A binder for this site on the DUF4143 domain-containing protein of Pyrococcus furiosus faced a mixed chemical problem. Leucines, an isoleucine and tryptophans offered a largely helical, nonpolar surface, but charged and polar side chains lay among them. Covering the surface meant displacing water, and polar groups that lose water generally need new partners.

The target sequence was: MLTLTFLHNDGVKDTGHRIENIVALELLRRKYYQEPRLEIRYWMDSKGEVDFVVLTGFEVKELIQVSYSIDDIETKQREVGALLRASRLLKCNNLTVVTWDYEGTEVYKGKRVRFVPLWKWLLG

The starting design, a 63-residue minibinder, was: MSAEEKAAKKFKEWVKLLSEMLENGVEYSKEDKEDYAEIVAFMAKKFNLPDEDTEKLLKKLKQ

Backbone model:
Amino acid sequence: MLTLTFLHNDGVKDTGHRIENIVALELLRRKYYQEPRLEIRYWMDSKGEVDFVVLTGFEVKELIQVSYSIDDIETKQREVGALLRASRLLKCNNLTVVTWDYEGTEVYKGKRVRFVPLWKWLLG
Amino acid sequence: MSAEEKAAKKFKEWVKLLSEMLENGVEYSKEDKEDYAEIVAFMAKKFNLPDEDTEKLLKKLKQ
Repeated sequence: MLTLTFLHNDGVKDTGHRIENIVALELLRRKYYQEPRLEIRYWMDSKGEVDFVVLTGFEVKELIQVSYSIDDIETKQREVGALLRASRLLKCNNLTVVTWDYEGTEVYKGKRVRFVPLWKWLLG
Repeated sequence: MSAEEKAAKKFKEWVKLLSEMLENGVEYSKEDKEDYAEIVAFMAKKFNLPDEDTEKLLKKLKQ
């Protein structure tokens, strides 16, 4: 069992924000060095948000949520719910949740959601 | 090649890419470098790869 630990704990709730920041930096690295036409945007509605919308031209290529952990079912349902709403509106079925350590593929209302740990997402 | 060996190879490549960015003058805030340092250290431990390239990257991220 591996966990992310910070020497100066300014609040345990900041761990998800730090993971989100690393994902943002990596997406920008990929844009800058590999695919300059990528656009990275943010999506929200009245009920929630999706952290990253990745597009090329007119095509939404991927929707990415970041969550440190999805052990809490209510948290998981909210994160997945936002992905499903964004997926329908933006017409993108490439749905990813970047987590600290959970890996799996689960199906919600006929749509596949991939859960990918940060270390693997960075390499991948 | 095993899945573990493939992942370790990808990690080594990723370390070199990030090192190259820093050498080419890409600037990260102190906080961003700290976040990178933590995940690099985690991954080095995970792959049992505290090699010279990884340690050099960690040193740059901590300066």

The binder met the target with its first two helices and the loop between them. Each candidate was made from the current lead, the best design up to that point, and compared with it. All structures and binding outcomes were computed rather than measured, and may be mistaken.

The first candidate had serine in place of Glu38, a second-helix residue that formed a salt bridge with target Arg18. The modelled interface after this edit was plausibly less stable. No reliable binding arrangement emerged, and the likely cost was the loss of a negative charge beside the arginine.

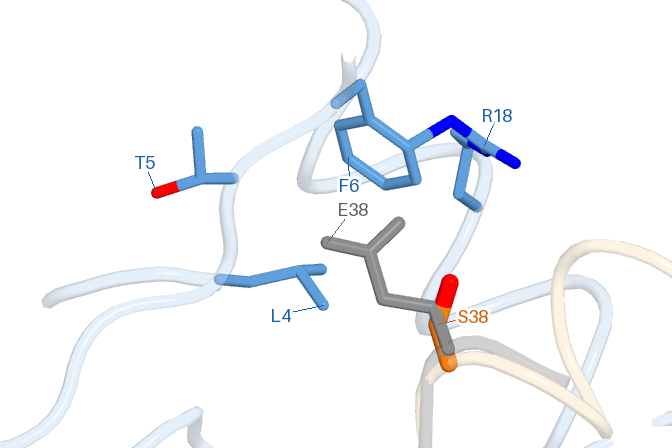
Serine (orange) in place of Glu38 (gray), laid onto the earlier pose, with target residues including Phe6 and Arg18 in blue. Only one of the repeated predictions is pictured each time, with dashes for its possible hydrogen bonds; only those that persist from model to model count as bonds in the text.

Two first-helix edits came together: serine in place of Lys10, which grazed target Leu123, and methionine in place of Trp14, which hydrogen-bonded to target Glu26 and rested on Leu122 and Leu123. The pair was predicted to yield a much looser binder. It could not be placed with confidence. Methionine lacks tryptophan's broad ring and hydrogen-bond donor, a plausible cause, though neither edit was tested alone.

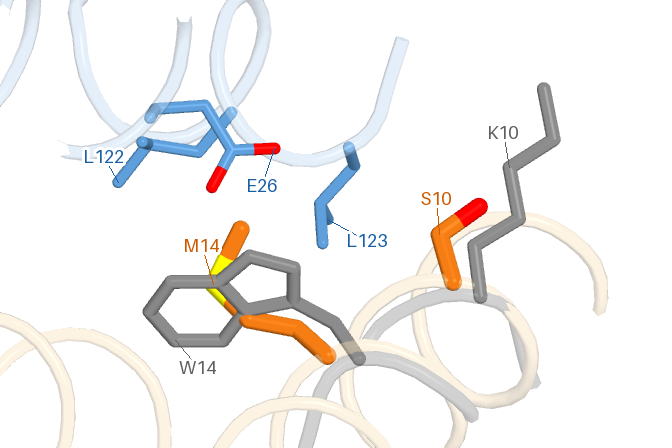
Methionine in place of Trp14 and serine in place of Lys10, laid onto the earlier pose beside target Glu26, Leu122 and Leu123.

In the second helix, arginine went in place of Glu34, which brushed target Arg18, and alanine in place of Ile39, which lay against target Trp100, Leu118 and Leu122. Compared with the current lead, these edits were predicted to reduce affinity. The pose was uncertain; repulsion between arginines or lost nonpolar bulk could have been responsible.

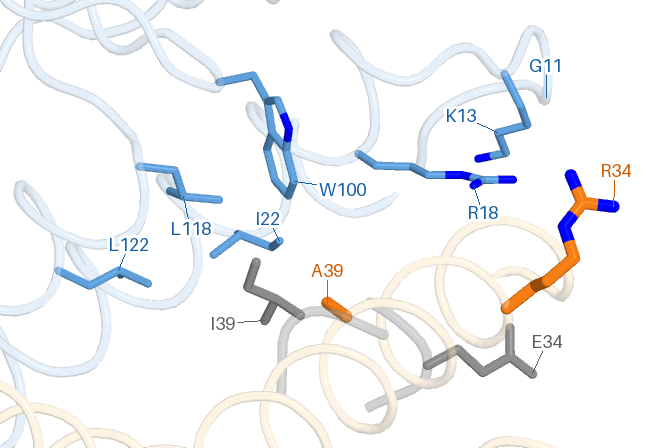
Alanine in place of Ile39 and arginine in place of Glu34, with target Arg18, Trp100, Leu118 and Leu122.

Aspartate in place of Glu38 shortened the partner of target Arg18 by one carbon. The modelled interface was plausibly far more stable, and this candidate became the current lead. Asp38 kept the salt bridge and also packed against the arginine, while the binder shifted and its Lys10 settled onto target Leu123. The shorter acid probably allowed a closer fit without sacrificing charge.

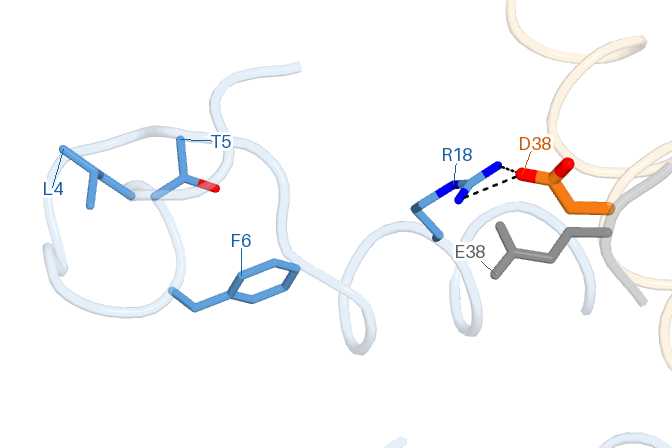
Aspartate in place of Glu38, with target Leu4, Thr5, Phe6 and Arg18.

Next came arginine in place of Lys10, which now leaned on target Leu123. This edit was expected to yield a much looser binder. In a different pose, Arg10 formed a salt bridge with target Glu26 and a hydrogen bond to the backbone of Leu122, but also pressed against target Arg29. Neighbouring positive charges and the rearrangement may have outweighed the new bonds.

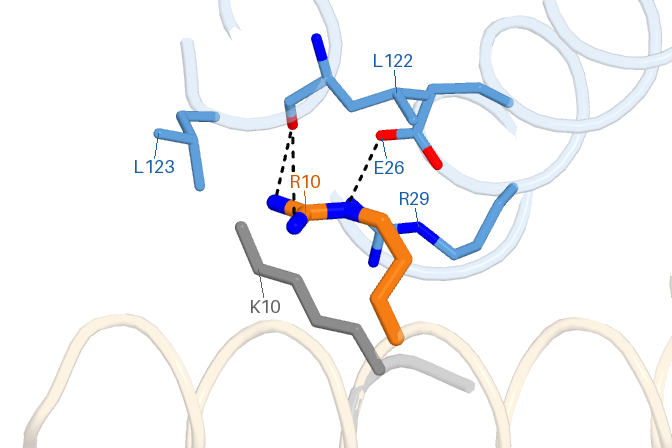
Arginine in place of Lys10 near target Glu26, Arg29 and Leu122, with the old binder laid onto the new pose.

Glycine in place of Asp35 removed a second-helix side chain that formed a salt bridge with target Arg18, hydrogen-bonded to Asn21 and touched Ile22. The edit was predicted to reduce affinity sharply, and no dependable pose was found. Glycine could supply none of those side-chain contacts, and its flexibility may also have weakened the helix.

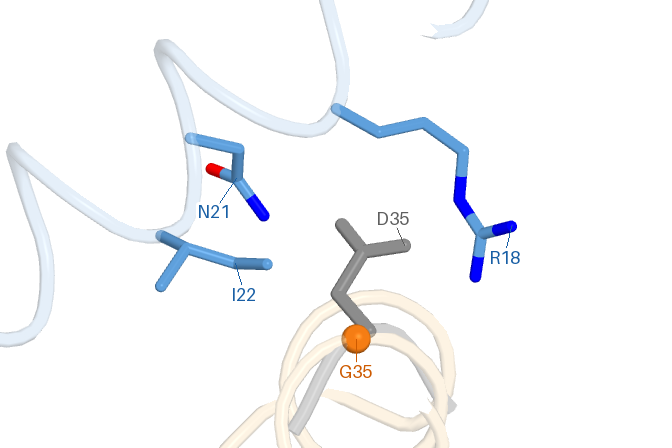
Glycine in place of Asp35, laid onto the earlier pose beside target Arg18, Asn21 and Ile22.

Another candidate edited both ends of the second helix. Threonine went in place of Asp32, which hydrogen-bonded to target Asn21 and touched Leu25, and glycine in place of Phe47, which covered target Trp119 and Leu123. The computed interface was plausibly far less stable. The binder sat differently, with Thr32 just reaching target His17 and Asn21, and Gly47 making no lasting contact. Either weakened end could have contributed.

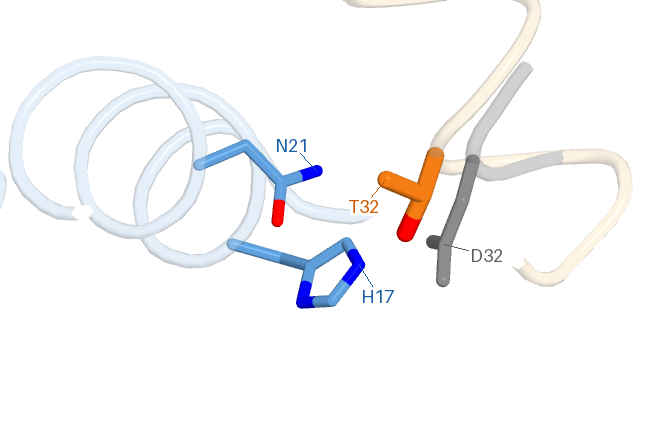
Threonine in place of Asp32 near target His17 and Asn21, with the old binder laid onto the new pose.

Phenylalanine in place of Lys10, the neighbour of target Leu123, was paired with arginine in place of Val26, a loop residue resting on target Tyr33. Together they were predicted to yield a much looser binder. Without a trustworthy pose, contacts could not explain the result, although both replacements were bulkier.

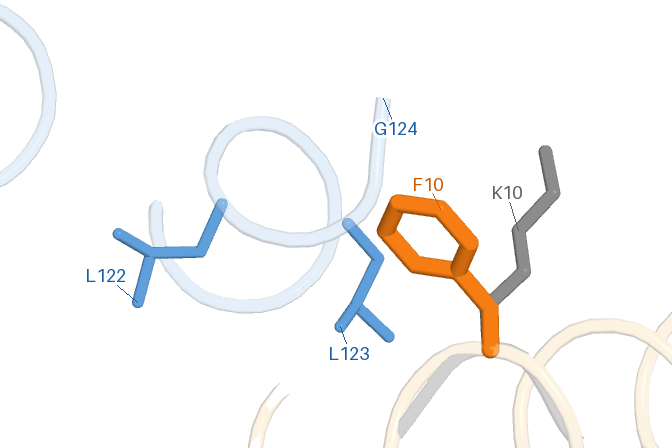
Phenylalanine in place of Lys10, laid onto the earlier pose beside target Leu122, Leu123 and Gly124.

Tyrosine in place of Phe42 added a hydroxyl to a second-helix ring lying against target Trp100 and Trp119. This was predicted to enhance affinity, and the edit joined Asp38 in the current lead. Tyr42 touched the same tryptophans, so the contacts did not account for the gain. Perhaps a polar tip suited the ring's surroundings.

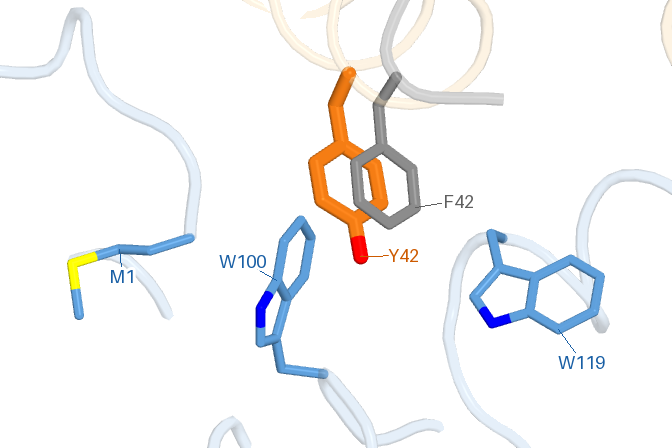
Tyrosine in place of Phe42, with target Met1, Trp100 and Trp119.

The first helix then received arginine in place of Leu18, which skimmed target Arg29, and tyrosine in place of Met21, which lay along target Arg29 and Tyr33. The modelled interface was plausibly far less stable. In a changed pose, the new arginine met target Leu28 and the tyrosine met target Leu25. Charge repulsion or the rigid ring might have driven this end of the helix from its former partners.

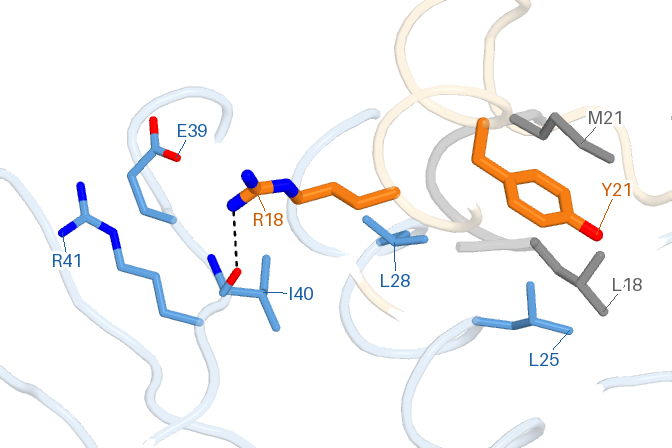
Arginine in place of Leu18 and tyrosine in place of Met21 near target Leu25 and Leu28, with the old binder laid onto the new pose.

Arginine in place of Lys10, beside target Leu123, was combined with glutamine in place of Tyr28, a loop residue covering target Leu25. The pair was expected to yield a much looser binder. Arg10 again paired with target Glu26 while crowding Arg29, and Gln28 scarcely reached target Asn21. The binder shifted and gained some contacts, but its Phe11 and Trp14 left target Leu123, and its Met21 left target Arg29. The earlier single edit suggested that Arg10 could have sufficed, leaving glutamine's share unknown.

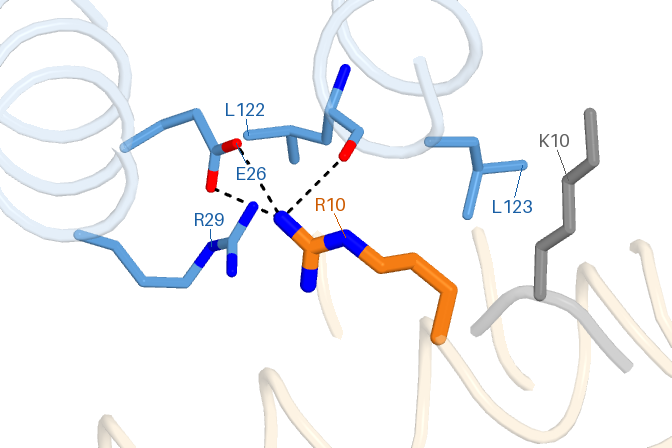
Arginine in place of Lys10, with target Glu26, Arg29, Leu122 and Leu123.

Glutamate in place of Asp38 lengthened the acid that packed and paired with target Arg18. Compared with the current lead, it was predicted to reduce affinity greatly. Glu38 kept the salt bridge and reached target Phe6, but no longer packed on the arginine, which also lost its hydrogen bond to the backbone of binder Glu34. Geometry apparently mattered even with the charge unchanged.

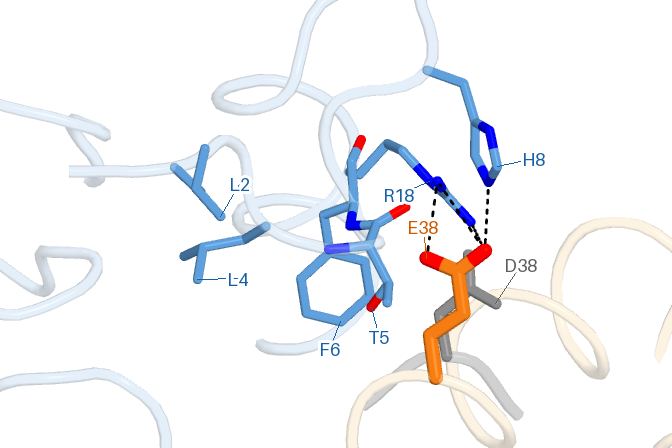
Glutamate in place of Asp38, with target residues including Phe6 and Arg18.

Early in the first helix, glutamate went in place of Ala3, which had no steady partner, and tyrosine in place of Ala7, which only grazed target Trp119 and Leu123. The computed interface was plausibly more stable, and both edits entered the current lead. With a shift in pose, Glu3 formed a salt bridge with target Lys120, and Tyr7 spread over target Trp119, Lys120 and Leu123. Extending the interface probably helped, though the two contributions were not separated.

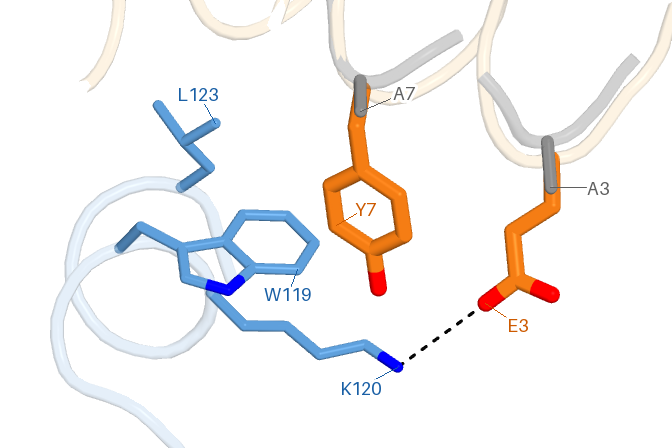
Tyrosine in place of Ala7 and glutamate in place of Ala3, with target Trp119, Lys120 and Leu123.

Serine in place of Leu17, a first-helix residue lightly touching target Arg29, came with asparagine in place of Asp35, the partner of target Arg18, Asn21 and Ile22. These edits were predicted to yield a looser binder. Ser17 made hydrogen bonds with target Arg29 and, through backbone, Tyr33. Asn35 hydrogen-bonded to target Arg18, but the salt bridge was gone, as were the bonds from binder positions 32 and 35 to target Asn21. That weakened polar network was a possible cause.

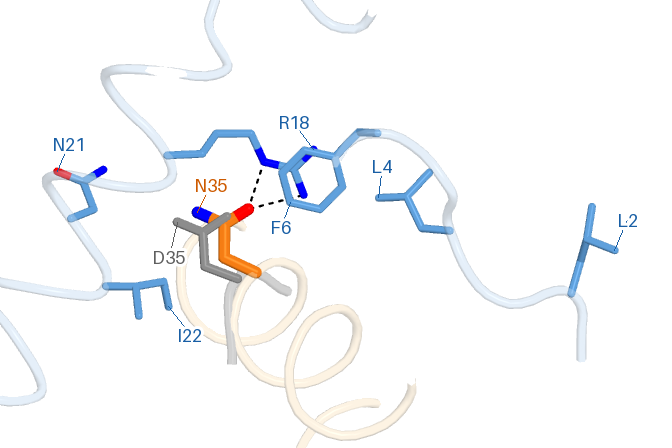
Asparagine in place of Asp35, with target Arg18, Asn21 and Ile22.

The next candidate had serine in place of Asp32, which contacted target Asn21 and Leu25, and glutamate in place of Asp38, which held target Arg18. It was predicted to have reduced affinity. Ser32 kept the hydrogen bond but lost the leucine contact, and Glu38 kept only the salt bridge. Binder Glu34 again lost its backbone bond, suggesting a poorer fit around the arginine.

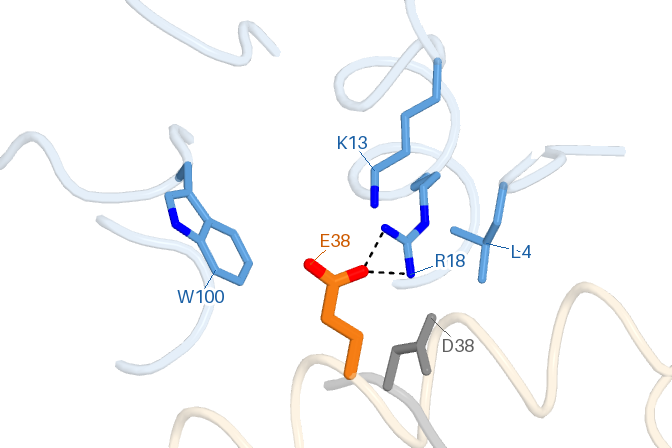
Glutamate in place of Asp38, with target Leu4, Lys13, Arg18 and Trp100.

Aspartate in place of Met21, which rested on target Arg29 and Tyr33, accompanied asparagine in place of Asp35, the acid beside target Arg18, Asn21 and Ile22. The modelled interface was plausibly less stable. In a shifted pose, Asp21 formed a salt bridge with target Arg29, and Asn35 hydrogen-bonded to target Arg18. These bonds seemingly did not repay the lost methionine packing and the original salt bridge.

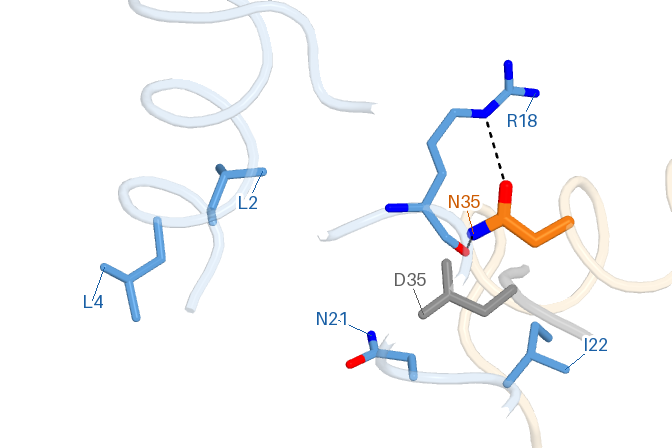
Asparagine in place of Asp35, with target Leu2, Leu4, Arg18, Asn21 and Ile22.

Asparagine in place of Asp35 was then tried alone, neutralizing the side chain that met target Arg18, Asn21 and Ile22. It was expected to yield a looser binder. Asn35 retained the packing but neither the salt bridge nor the hydrogen bond, and as the binder shifted, its Asp32 and Glu34 lost their hydrogen bonds too. Since asparagine has nearly aspartate's shape, this result, like the glycine one, pointed to a need for the carboxylate.

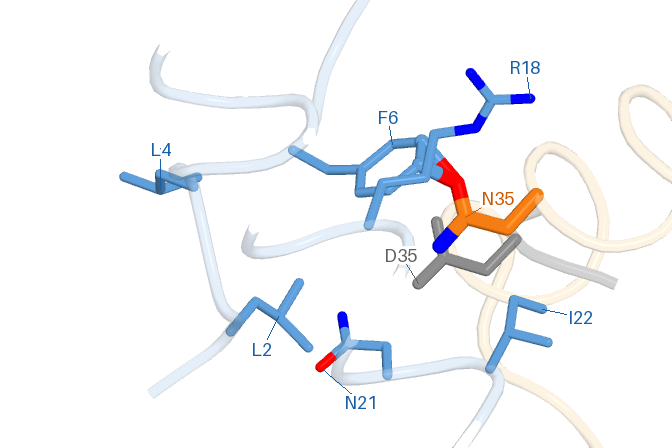
Asparagine in place of Asp35, with target Phe6, Arg18, Asn21 and Ile22.

Glutamate in place of Asp38, the close partner of target Arg18, was also tried alone on this lead. It was predicted to reduce affinity. The salt bridge survived, but packing on the arginine and the backbone bond from binder Glu34 disappeared, and binder Tyr36 replaced Ile39 against target Ile22. The extra carbon again seemed to spoil the fit, and might have explained the decline in the Ser32 candidate.

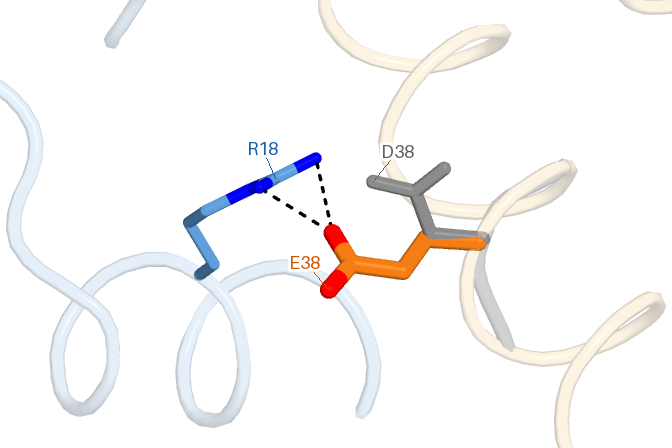
Glutamate in place of Asp38 beside target Arg18, with the old binder laid onto the new pose.

Serine in place of Leu17, by itself, changed a marginal contact with target Arg29. The computed interface was plausibly about as stable as before, and the current lead was kept. Ser17 hydrogen-bonded to target Arg29 and made a backbone hydrogen bond with Tyr33, while binder Met21 and Met43 gained contacts. The new bonds may have done little more than replace bonds to water. This also pointed to Asn35 as the liability when the two edits were combined.

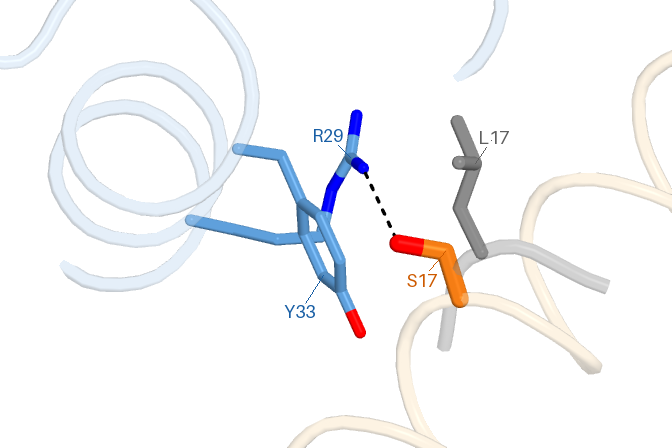
Serine in place of Leu17, with target Arg29 and Tyr33.

The best design overall carried glutamate in place of Ala3, tyrosine in place of Ala7, aspartate in place of Glu38 and tyrosine in place of Phe42. It was predicted to bind far better than the start, with a confidently modelled interface.

Its sequence was: MSEEEKYAKKFKEWVKLLSEMLENGVEYSKEDKEDYADIVAYMAKKFNLPDEDTEKLLKKLKQ

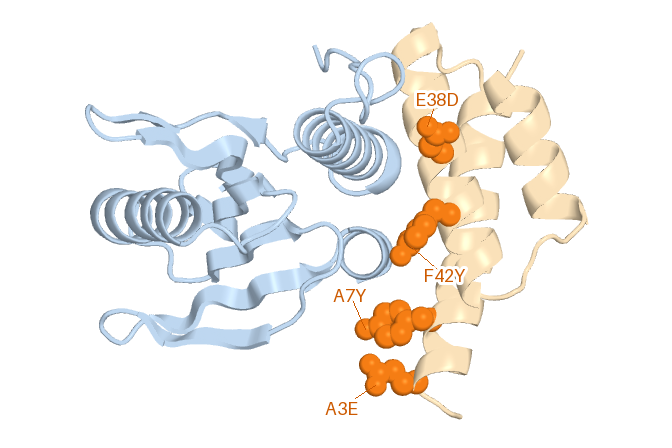
The whole final complex, with the target pale blue, the binder pale orange and the side chains that differ from the start as orange spheres.

The predictions most clearly favored short acids at binder positions 35 and 38, both paired with target Arg18, with binder Asp32 and Asp35 hydrogen-bonding to target Asn21. They also favored tyrosine at 42 against target Trp100 and Trp119 and, as a pair, an aromatic ring at 7 and an acid at 3 around target Lys120. The remaining nonpolar cover came largely from binder Phe11, Trp14, Ile39, Met43 and Phe47 over the target's tryptophans and nearby leucines, Tyr28 and Tyr36 on target Leu25, and Met21 along target Arg29 and Tyr33, although none of these was edited alone.

The predictions disfavored removing the charge at binder position 35 or 38, lengthening the acid at 38, and putting arginine in place of Lys10, where it crowded target Arg29. Combinations that trimmed the large nonpolar contact residues also fared poorly. An added salt bridge or hydrogen bond was no guarantee of better predicted binding, and the favored designs extended the interface while keeping most of its existing fit.